# Designing a minibinder against an Actinomycetota thioredoxin

A tryptophan sits in a loop just ahead of the active-site cysteines of the target, a thioredoxin from Actinomycetota. Its broad indole ring is the most distinctive feature of the site addressed by this 90-residue minibinder. None of these binders has been made or assayed, so all structures and binding effects are predictions.

Target sequence: MKNVTTDSFQADVLEADKAVLVDFWAEWCGPCRAVGPILEQIDGETDKLDVVKVNVDENPDLAMRYGITSIPAMKVFVGGEVKKELIGAKPKAALEADLAAFL

Starting binder: NEEEEEEERDLKILKWRARMFLQALYEYRDPVISEKIRRIFKKLAKKMKKVSKKNKKKLKLVLAIQKLIKTKLDKKVIDKMIKITKKIIQ

Predicted structure:
Amino acid sequence: MKNVTTDSFQADVLEADKAVLVDFWAEWCGPCRAVGPILEQIDGETDKLDVVKVNVDENPDLAMRYGITSIPAMKVFVGGEVKKELIGAKPKAALEADLAAFL
Amino acid sequence: NEEEEEEERDLKILKWRARMFLQALYEYRDPVISEKIRRIFKKLAKKMKKVSKKNKKKLKLVLAIQKLIKTKLDKKVIDKMIKITKKIIQ
């Protein structure tokens, strides 16, 4: 899963040709570490969606720009715009149901 | 002016970092204390300190948190840090 930063966000997320799911996380966040492997499975099971991660401790400006007030938080970007928001850890089936339009 | 804009930006970042610290305190409110948890709290408090230096009231609150992190991190100390962190967010 690609690590995206403030410096790479424009190219890797906003200018991407595919839908991009951005996983906002931090090392201290236990539920974030549970969600990451699930998102990696989903990423490997489809060509329609790319999954990337942003460390909020290292990139507070991105997290603040997109209104992140708790983690894990996930946002789906299409054409540079947020089209879906997910908050909190969920089982794979629930995440797939929430993401169905992009899978 | 530029100095006032920087102070307002630092305050916004401080409050945002305090919200993240508050979430971490709730996650690790368990009375089992490890050195890993103390190191996490120290790192987060240091990031708050960096953006609190120009706000005397908020800096005092962050310094109080740093002192508490160095003590025995039992439930009473965690709850005290939660209370202080909420004041930083206000």
């Amino acid at each position: 899963m690609k690590n995206v930063t403030t410096d790479s966000f424009q190219a890797d997320v906003l200018e991407a040709d595919k839908a991009v799911l951005v996983d906002f996380w931090a090392e201290w966040c236990g539920p974030c570490r549970a969600v990451g492997p699930i998102l990696e499975q989903i990423d490997g099971e489809t060509d329609k969606l790319d999954v990337v991660k942003v460390n909020v401790d290292e990139n507070p400006d991105l997290a603040m720009r997109y209104g992140i007030t708790s983690i894990p938080a996930m946002k789906v970007f299409v054409g540079g715009e947020v089209k879906k928001e997910l908050i909190g850890a969920k089982p794979k089936a629930a995440l797939e149901a929430d993401l169905a339009a992009f899978l | 002016n530029e100095e006032e804009e920087e102070e307002e930006r630092d305050l916004k970042i401080l409050k945002w970092r305090a919200r993240m610290f508050l979430q971490a305190l709730y996650e690790y409110r368990d009375p089992v204390i490890s050195e890993k948890i103390r190191r996490i709290f120290k790192k987060l408090a240091k990031k708050m300190k960096k953006v609190s230096k120009k706000n005397k009231k908020k800096l005092k609150l962050v310094l109080a948190i740093q002192k508490l992190i160095k003590t025995k991190l039992d439930k009473k100390v965690i709850d005290k840090m939660i209370k202080i962190t909420k004041k930083i967010i206000q």

In the starting model, target Trp28 is surrounded by Met20, Gln23 and Ala24 from the binder's first helix and Ile40 and Leu44 from its second. Binder Ile13, Trp16 and Arg17 cover a neighbouring patch around target Pro60 and Met64. Each mutant is built on the best design so far and compared with it.

## R17Y

With R17Y in the first helix, predicted affinity decreases, so the arginine stays. Tyrosine still rests on target Pro60 but loses arginine's hydrogen bond to the backbone of target Asp57. A rigid ring probably cannot place a donor where the flexible arginine does.

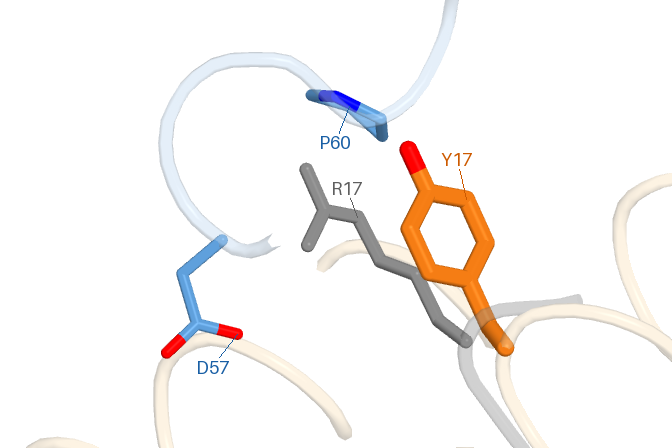
R17Y beside target Asp57 and Pro60, with the old side chain gray, the new one orange and target residues blue. Dashes in these pictures mark polar contacts in a single prediction; some don't hold up in repeat predictions, and the text doesn't count them.

## I13Q + L44A

The mutant I13Q + L44A is predicted to bind worse and is dropped. Binder Gln13 still touches target Met64, but Ala44 no longer reaches target Trp28, and the hydrogen bond to target Asp57 passes from binder Arg17 to Lys47. Both mutations remove hydrophobic surface, so either could be responsible.

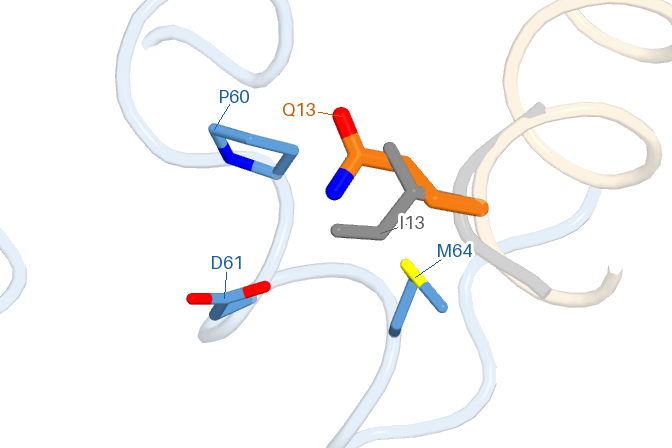
I13Q near target Pro60, Asp61 and Met64.

## W16M + R17N + A24Y + I40L

Computed binding goes down sharply with W16M + R17N + A24Y + I40L, and none is kept. The original residues span both the target's Pro60 patch and its Trp28. The mutant cannot be placed reliably on the target, so there are no new contacts to single out a cause.

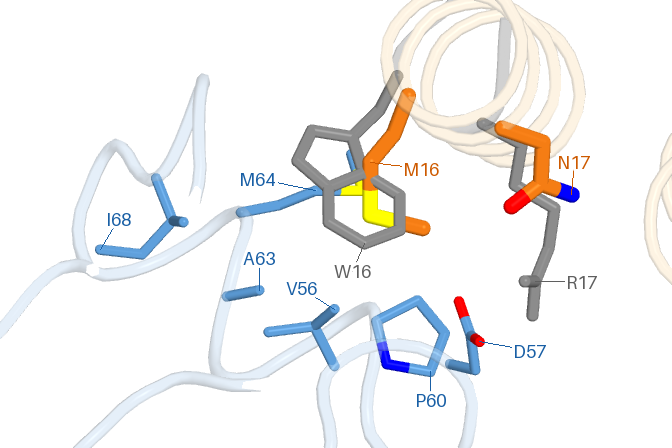
W16M and R17N laid onto the earlier design's pose, near target Asp57, Pro60, Met64 and Ile68.

## W16A

W16A alone makes the modelled interaction much weaker and is discarded. Binder Trp16 covers target Val56, Pro60, Ala63 and Met64 and hydrogen-bonds to the backbone of target Ile68. With alanine, no dependable binding arrangement emerges, suggesting that this hydrophobic patch needs a large side chain.

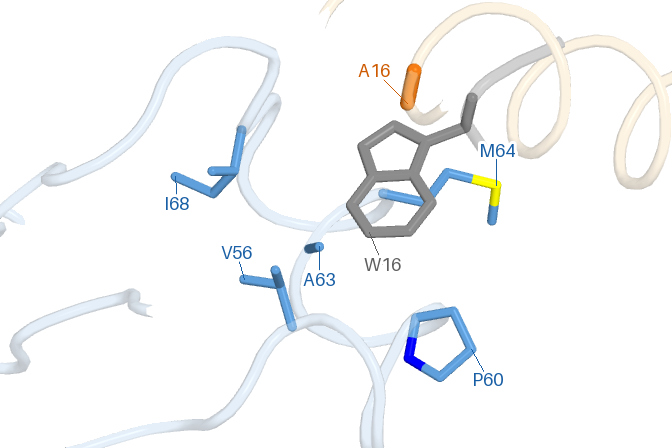
W16A facing target Val56, Pro60, Ala63, Met64 and Ile68.

## E27M + I37M

The modelled interface improves with E27M + I37M, and both are carried forward. Binder Glu27 touches target Cys29 and hydrogen-bonds to the backbone of target Gly30. Methionine gives up that bond and lies across target Trp28, Cys29 and Pro31. In the second helix, Met37 reaches target Trp28, where isoleucine makes no lasting contact. Flexible nonpolar chains appear to suit this loop, though their separate contributions are unknown.

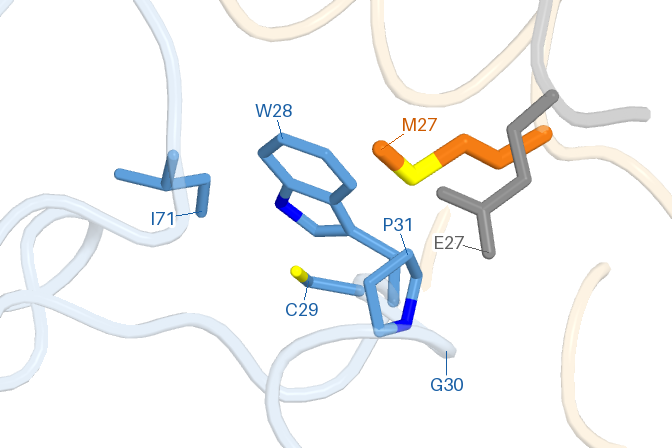
E27M beside target Trp28, Cys29, Gly30 and Pro31.

## R17L + M27R + I40V + L44Y

Predicted affinity decreases steeply for R17L + M27R + I40V + L44Y, which is set aside. Its position on the target is uncertain. Losing binder Arg17's hydrogen bond and putting a charge where binder Met27 meets target Trp28 and Pro31 are both plausible causes, but the second-helix mutations may also matter.

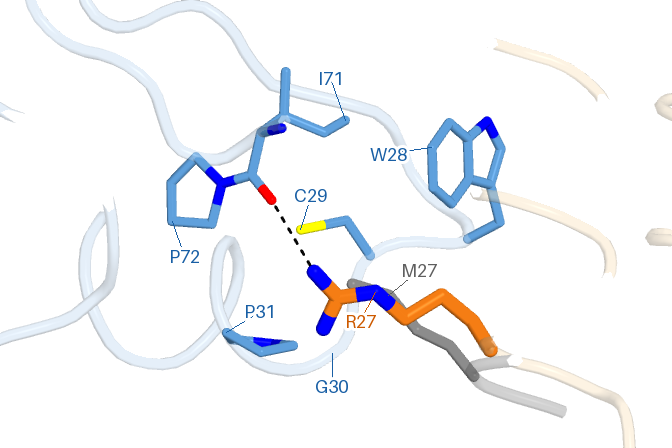
M27R near target Trp28, Cys29, Pro31 and Ile71.

## K43Y + L44Y

The second-helix pair K43Y + L44Y is predicted to bind far worse and is not retained. Both tyrosines hydrogen-bond to target Asp57, and Tyr44 also bonds to target Trp28. However, the salt bridges from binder Lys43 and Lys47 to target Glu58 disappear, as does binder Arg17's bond to the target backbone. The new bonds apparently fail to repay those they displace.

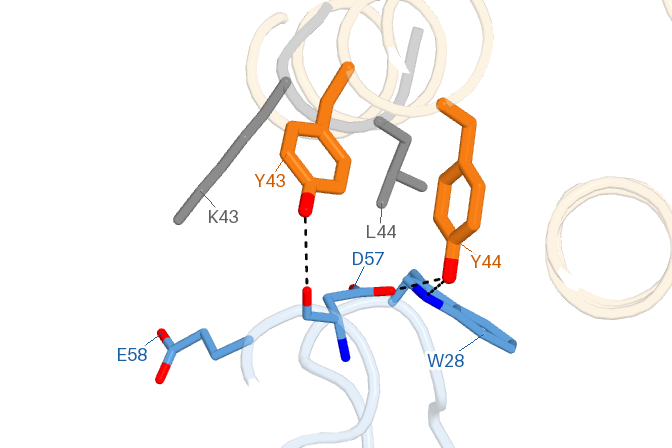
L44Y and K43Y beside target Trp28, Asp57 and Glu58.

## I13E

With I13E, the modelled interface deteriorates badly, so isoleucine remains. Binder Ile13 lies against target Met64, whereas the glutamate mutant has no trustworthy placement. A carboxylate is probably a poor partner for that methionine, especially with target Asp61 nearby.

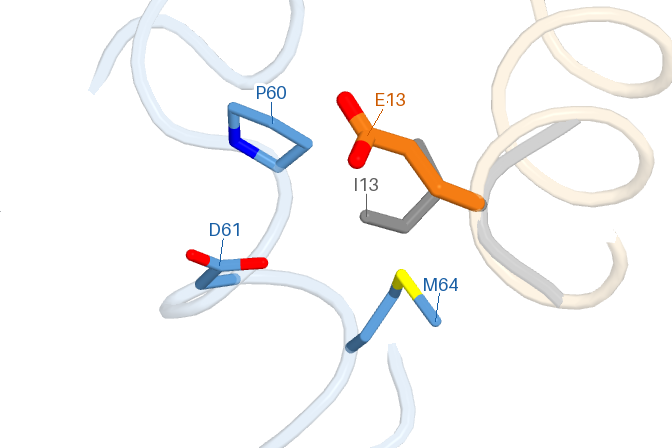
I13E laid onto the earlier design's pose, near target Pro60, Asp61 and Met64.

## M20R

M20R, in the first helix, sends computed binding far down and is rejected. Like methionine, arginine touches target Trp28 and Thr69, and it adds a hydrogen bond to the Thr69 backbone. Binder Gln23, however, leaves target Ser70 and the Ile71 backbone to bond with Thr69 too. That rearrangement, or the cost of burying a charge, may explain the loss.

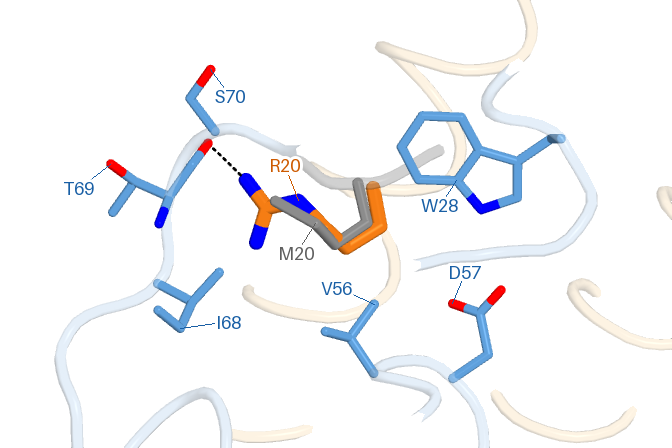
M20R among target Trp28, Val56, Thr69 and Ser70.

## I40R

The modelled interaction gets weaker with I40R, and isoleucine is retained. Arginine keeps this second-helix position against target Glu27 and Trp28 and adds a hydrogen bond to that glutamate's backbone. It also approaches target Arg33, where repulsion may outweigh the added bond.

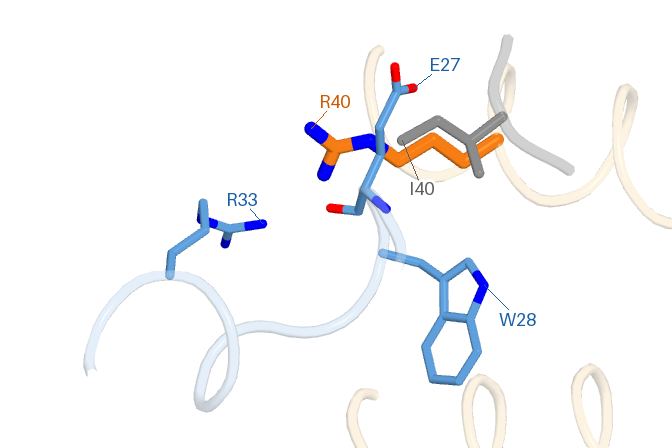
I40R beside target Glu27, Trp28 and Arg33.

## A24M

Predicted affinity increases with A24M, which joins the best design so far. Both side chains contact target Trp28 from the first helix. Methionine may cover the ring more fully, although binder Met20 loses its own contact with it.

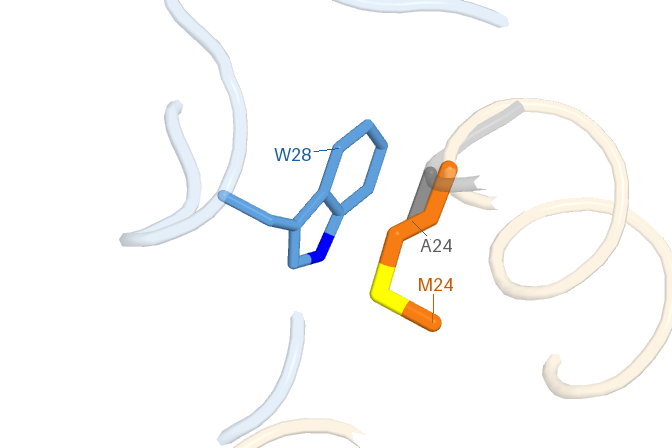
A24M against target Trp28.

## M24Y

M24Y at the same position is predicted to bind much worse, so methionine stays. Tyrosine still meets target Trp28, but the surrounding binder residues shift: Met20 and Leu44 regain the indole while Tyr28 loses its packing there. The contacts do not clearly explain so large a drop, though a rigid ring may fit this space poorly.

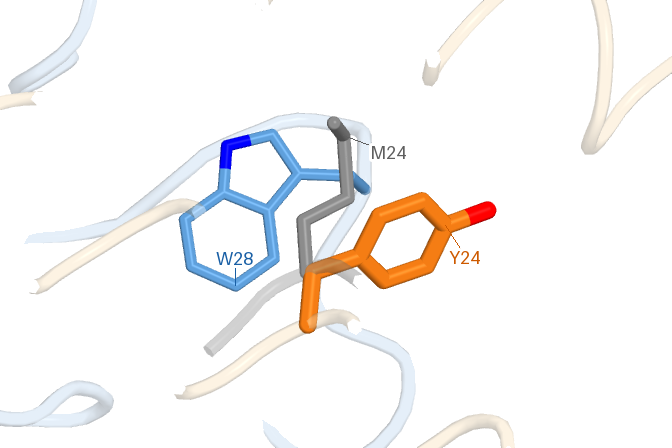
M24Y against target Trp28.

## K36R + M37R

Computed binding goes down markedly for K36R + M37R, and neither is adopted. Binder Lys36 only grazes target Glu27, while binder Met37 rests on target Trp28. Neither arginine holds a lasting contact. Lost methionine packing is the likelier cause, but the pair does not isolate it.

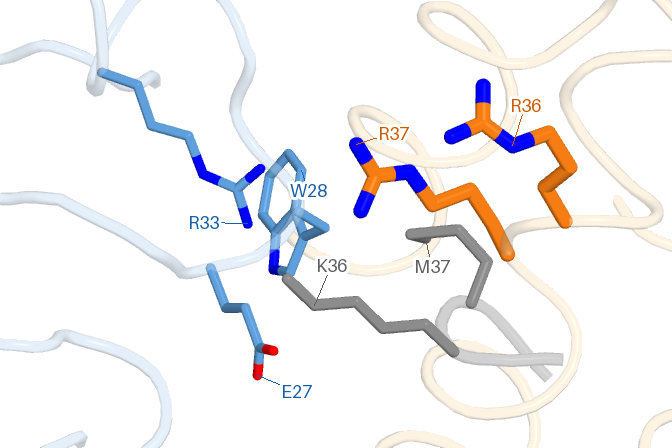
M37R and K36R near target Glu27, Trp28 and Arg33.

## W16F

With W16F, the modelled interaction gets stronger, and the mutation is kept. Phenylalanine cannot hydrogen-bond to the backbone of target Ile68, yet it still covers target Val56, Pro60, Ala63 and Met64. Binder Ile13 now reaches target Pro60, and binder Met20 reaches target Trp28 and Val56. Read alongside W16A, this suggests that nonpolar coverage matters more than the bond, and that the smaller ring lets its neighbours settle closer.

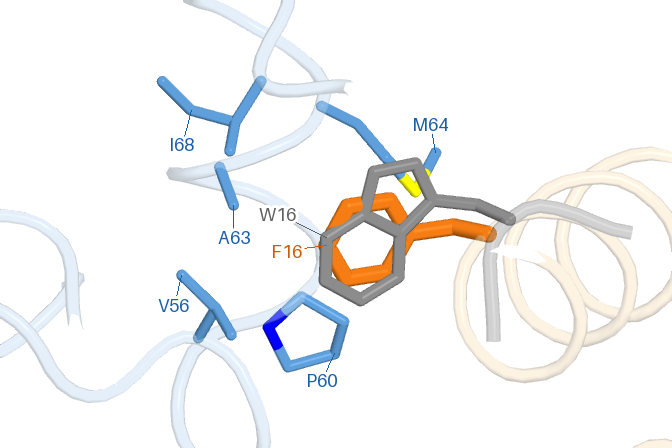
W16F facing target Val56, Pro60, Ala63, Met64 and Ile68.

## M24A + Y28N + E35P + K47R

The modelled interface improves with M24A + Y28N + E35P + K47R, and all four are carried forward. Binder Ala24 still touches target Trp28, and Asn28, in the binder's loop, preserves tyrosine's hydrogen bond to that residue's backbone. Binder Leu44 regains the indole, while binder Pro35 makes no stable contact.

Binder Arg47 bonds to the backbone of target Asp57, and the salt bridges to target Glu58 are lost, so they appear dispensable here. No single mutation can take the credit, and the result does not show that alanine itself beats methionine at position 24.

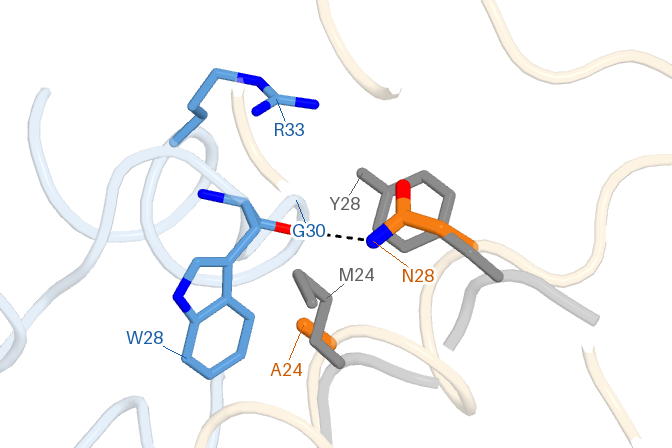
Y28N and M24A near target Trp28, Gly30 and Arg33.

## R19Q + M27V + N28F + I40H

Predicted affinity decreases greatly with R19Q + M27V + N28F + I40H, and the set is dropped. Binder Val27 only brushes target Trp28, where methionine spans target Trp28, Cys29 and Pro31, and binder Phe28 loses the backbone hydrogen bond. Binder His40 keeps isoleucine's partners, and binder Gln19 hardly reaches target Thr69. The losses at binder positions 27 and 28 offer a likely but unproven explanation.

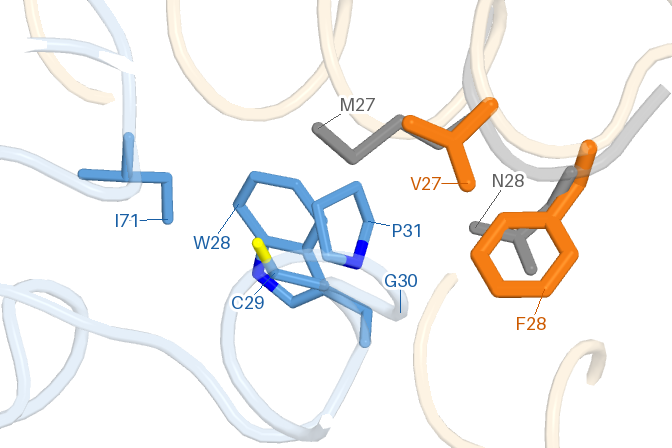
M27V and N28F beside target Trp28, Cys29, Gly30 and Pro31.

## W16F + E27M + Y28N + E35P + I37M + K47R

The best design overall comes from the M24A + Y28N + E35P + K47R mutant and differs from the start by these six mutations. It is predicted to bind far better than the starting binder, with a confidently modelled interface.

Final binder: NEEEEEEERDLKILKFRARMFLQALYMNRDPVISPKMRRIFKKLAKRMKKVSKKNKKKLKLVLAIQKLIKTKLDKKVIDKMIKITKKIIQ

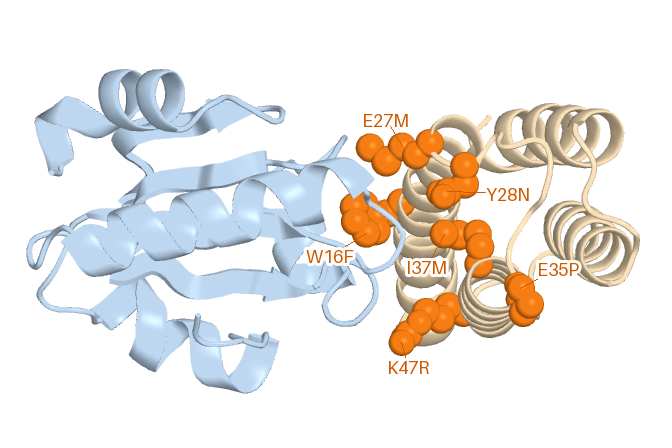
The whole final complex, with the target pale blue, the binder pale orange and side chains that differ from the start as orange spheres.

## What this target wants from a binder

The predictions favor a largely nonpolar enclosure for target Trp28, built from binder Met20, Met27, Met37, Ile40 and Leu44, with alanine or methionine at position 24. Over target Pro60 and Met64, they favor hydrophobic Ile13 and an aromatic residue at binder position 16, preferably phenylalanine.

The favored polar side chains reach for the target's backbone: binder Arg17 and Arg47 to target Asp57, binder Gln23 to target Ile71, and binder Asn28 to target Trp28. Gln23 is never mutated, so its importance is inferred from contacts alone.

Single mutants argue against glutamate at binder position 13, alanine at 16, tyrosine at 17 or 24, and arginine at 20 or 40. Combined mutants cast less certain doubt on arginine at 27 or 37, valine at 27, phenylalanine at 28, and tyrosines at 43 and 44. In these predictions, an extra hydrogen bond does not pay when it brings a charge into the packing around target Trp28.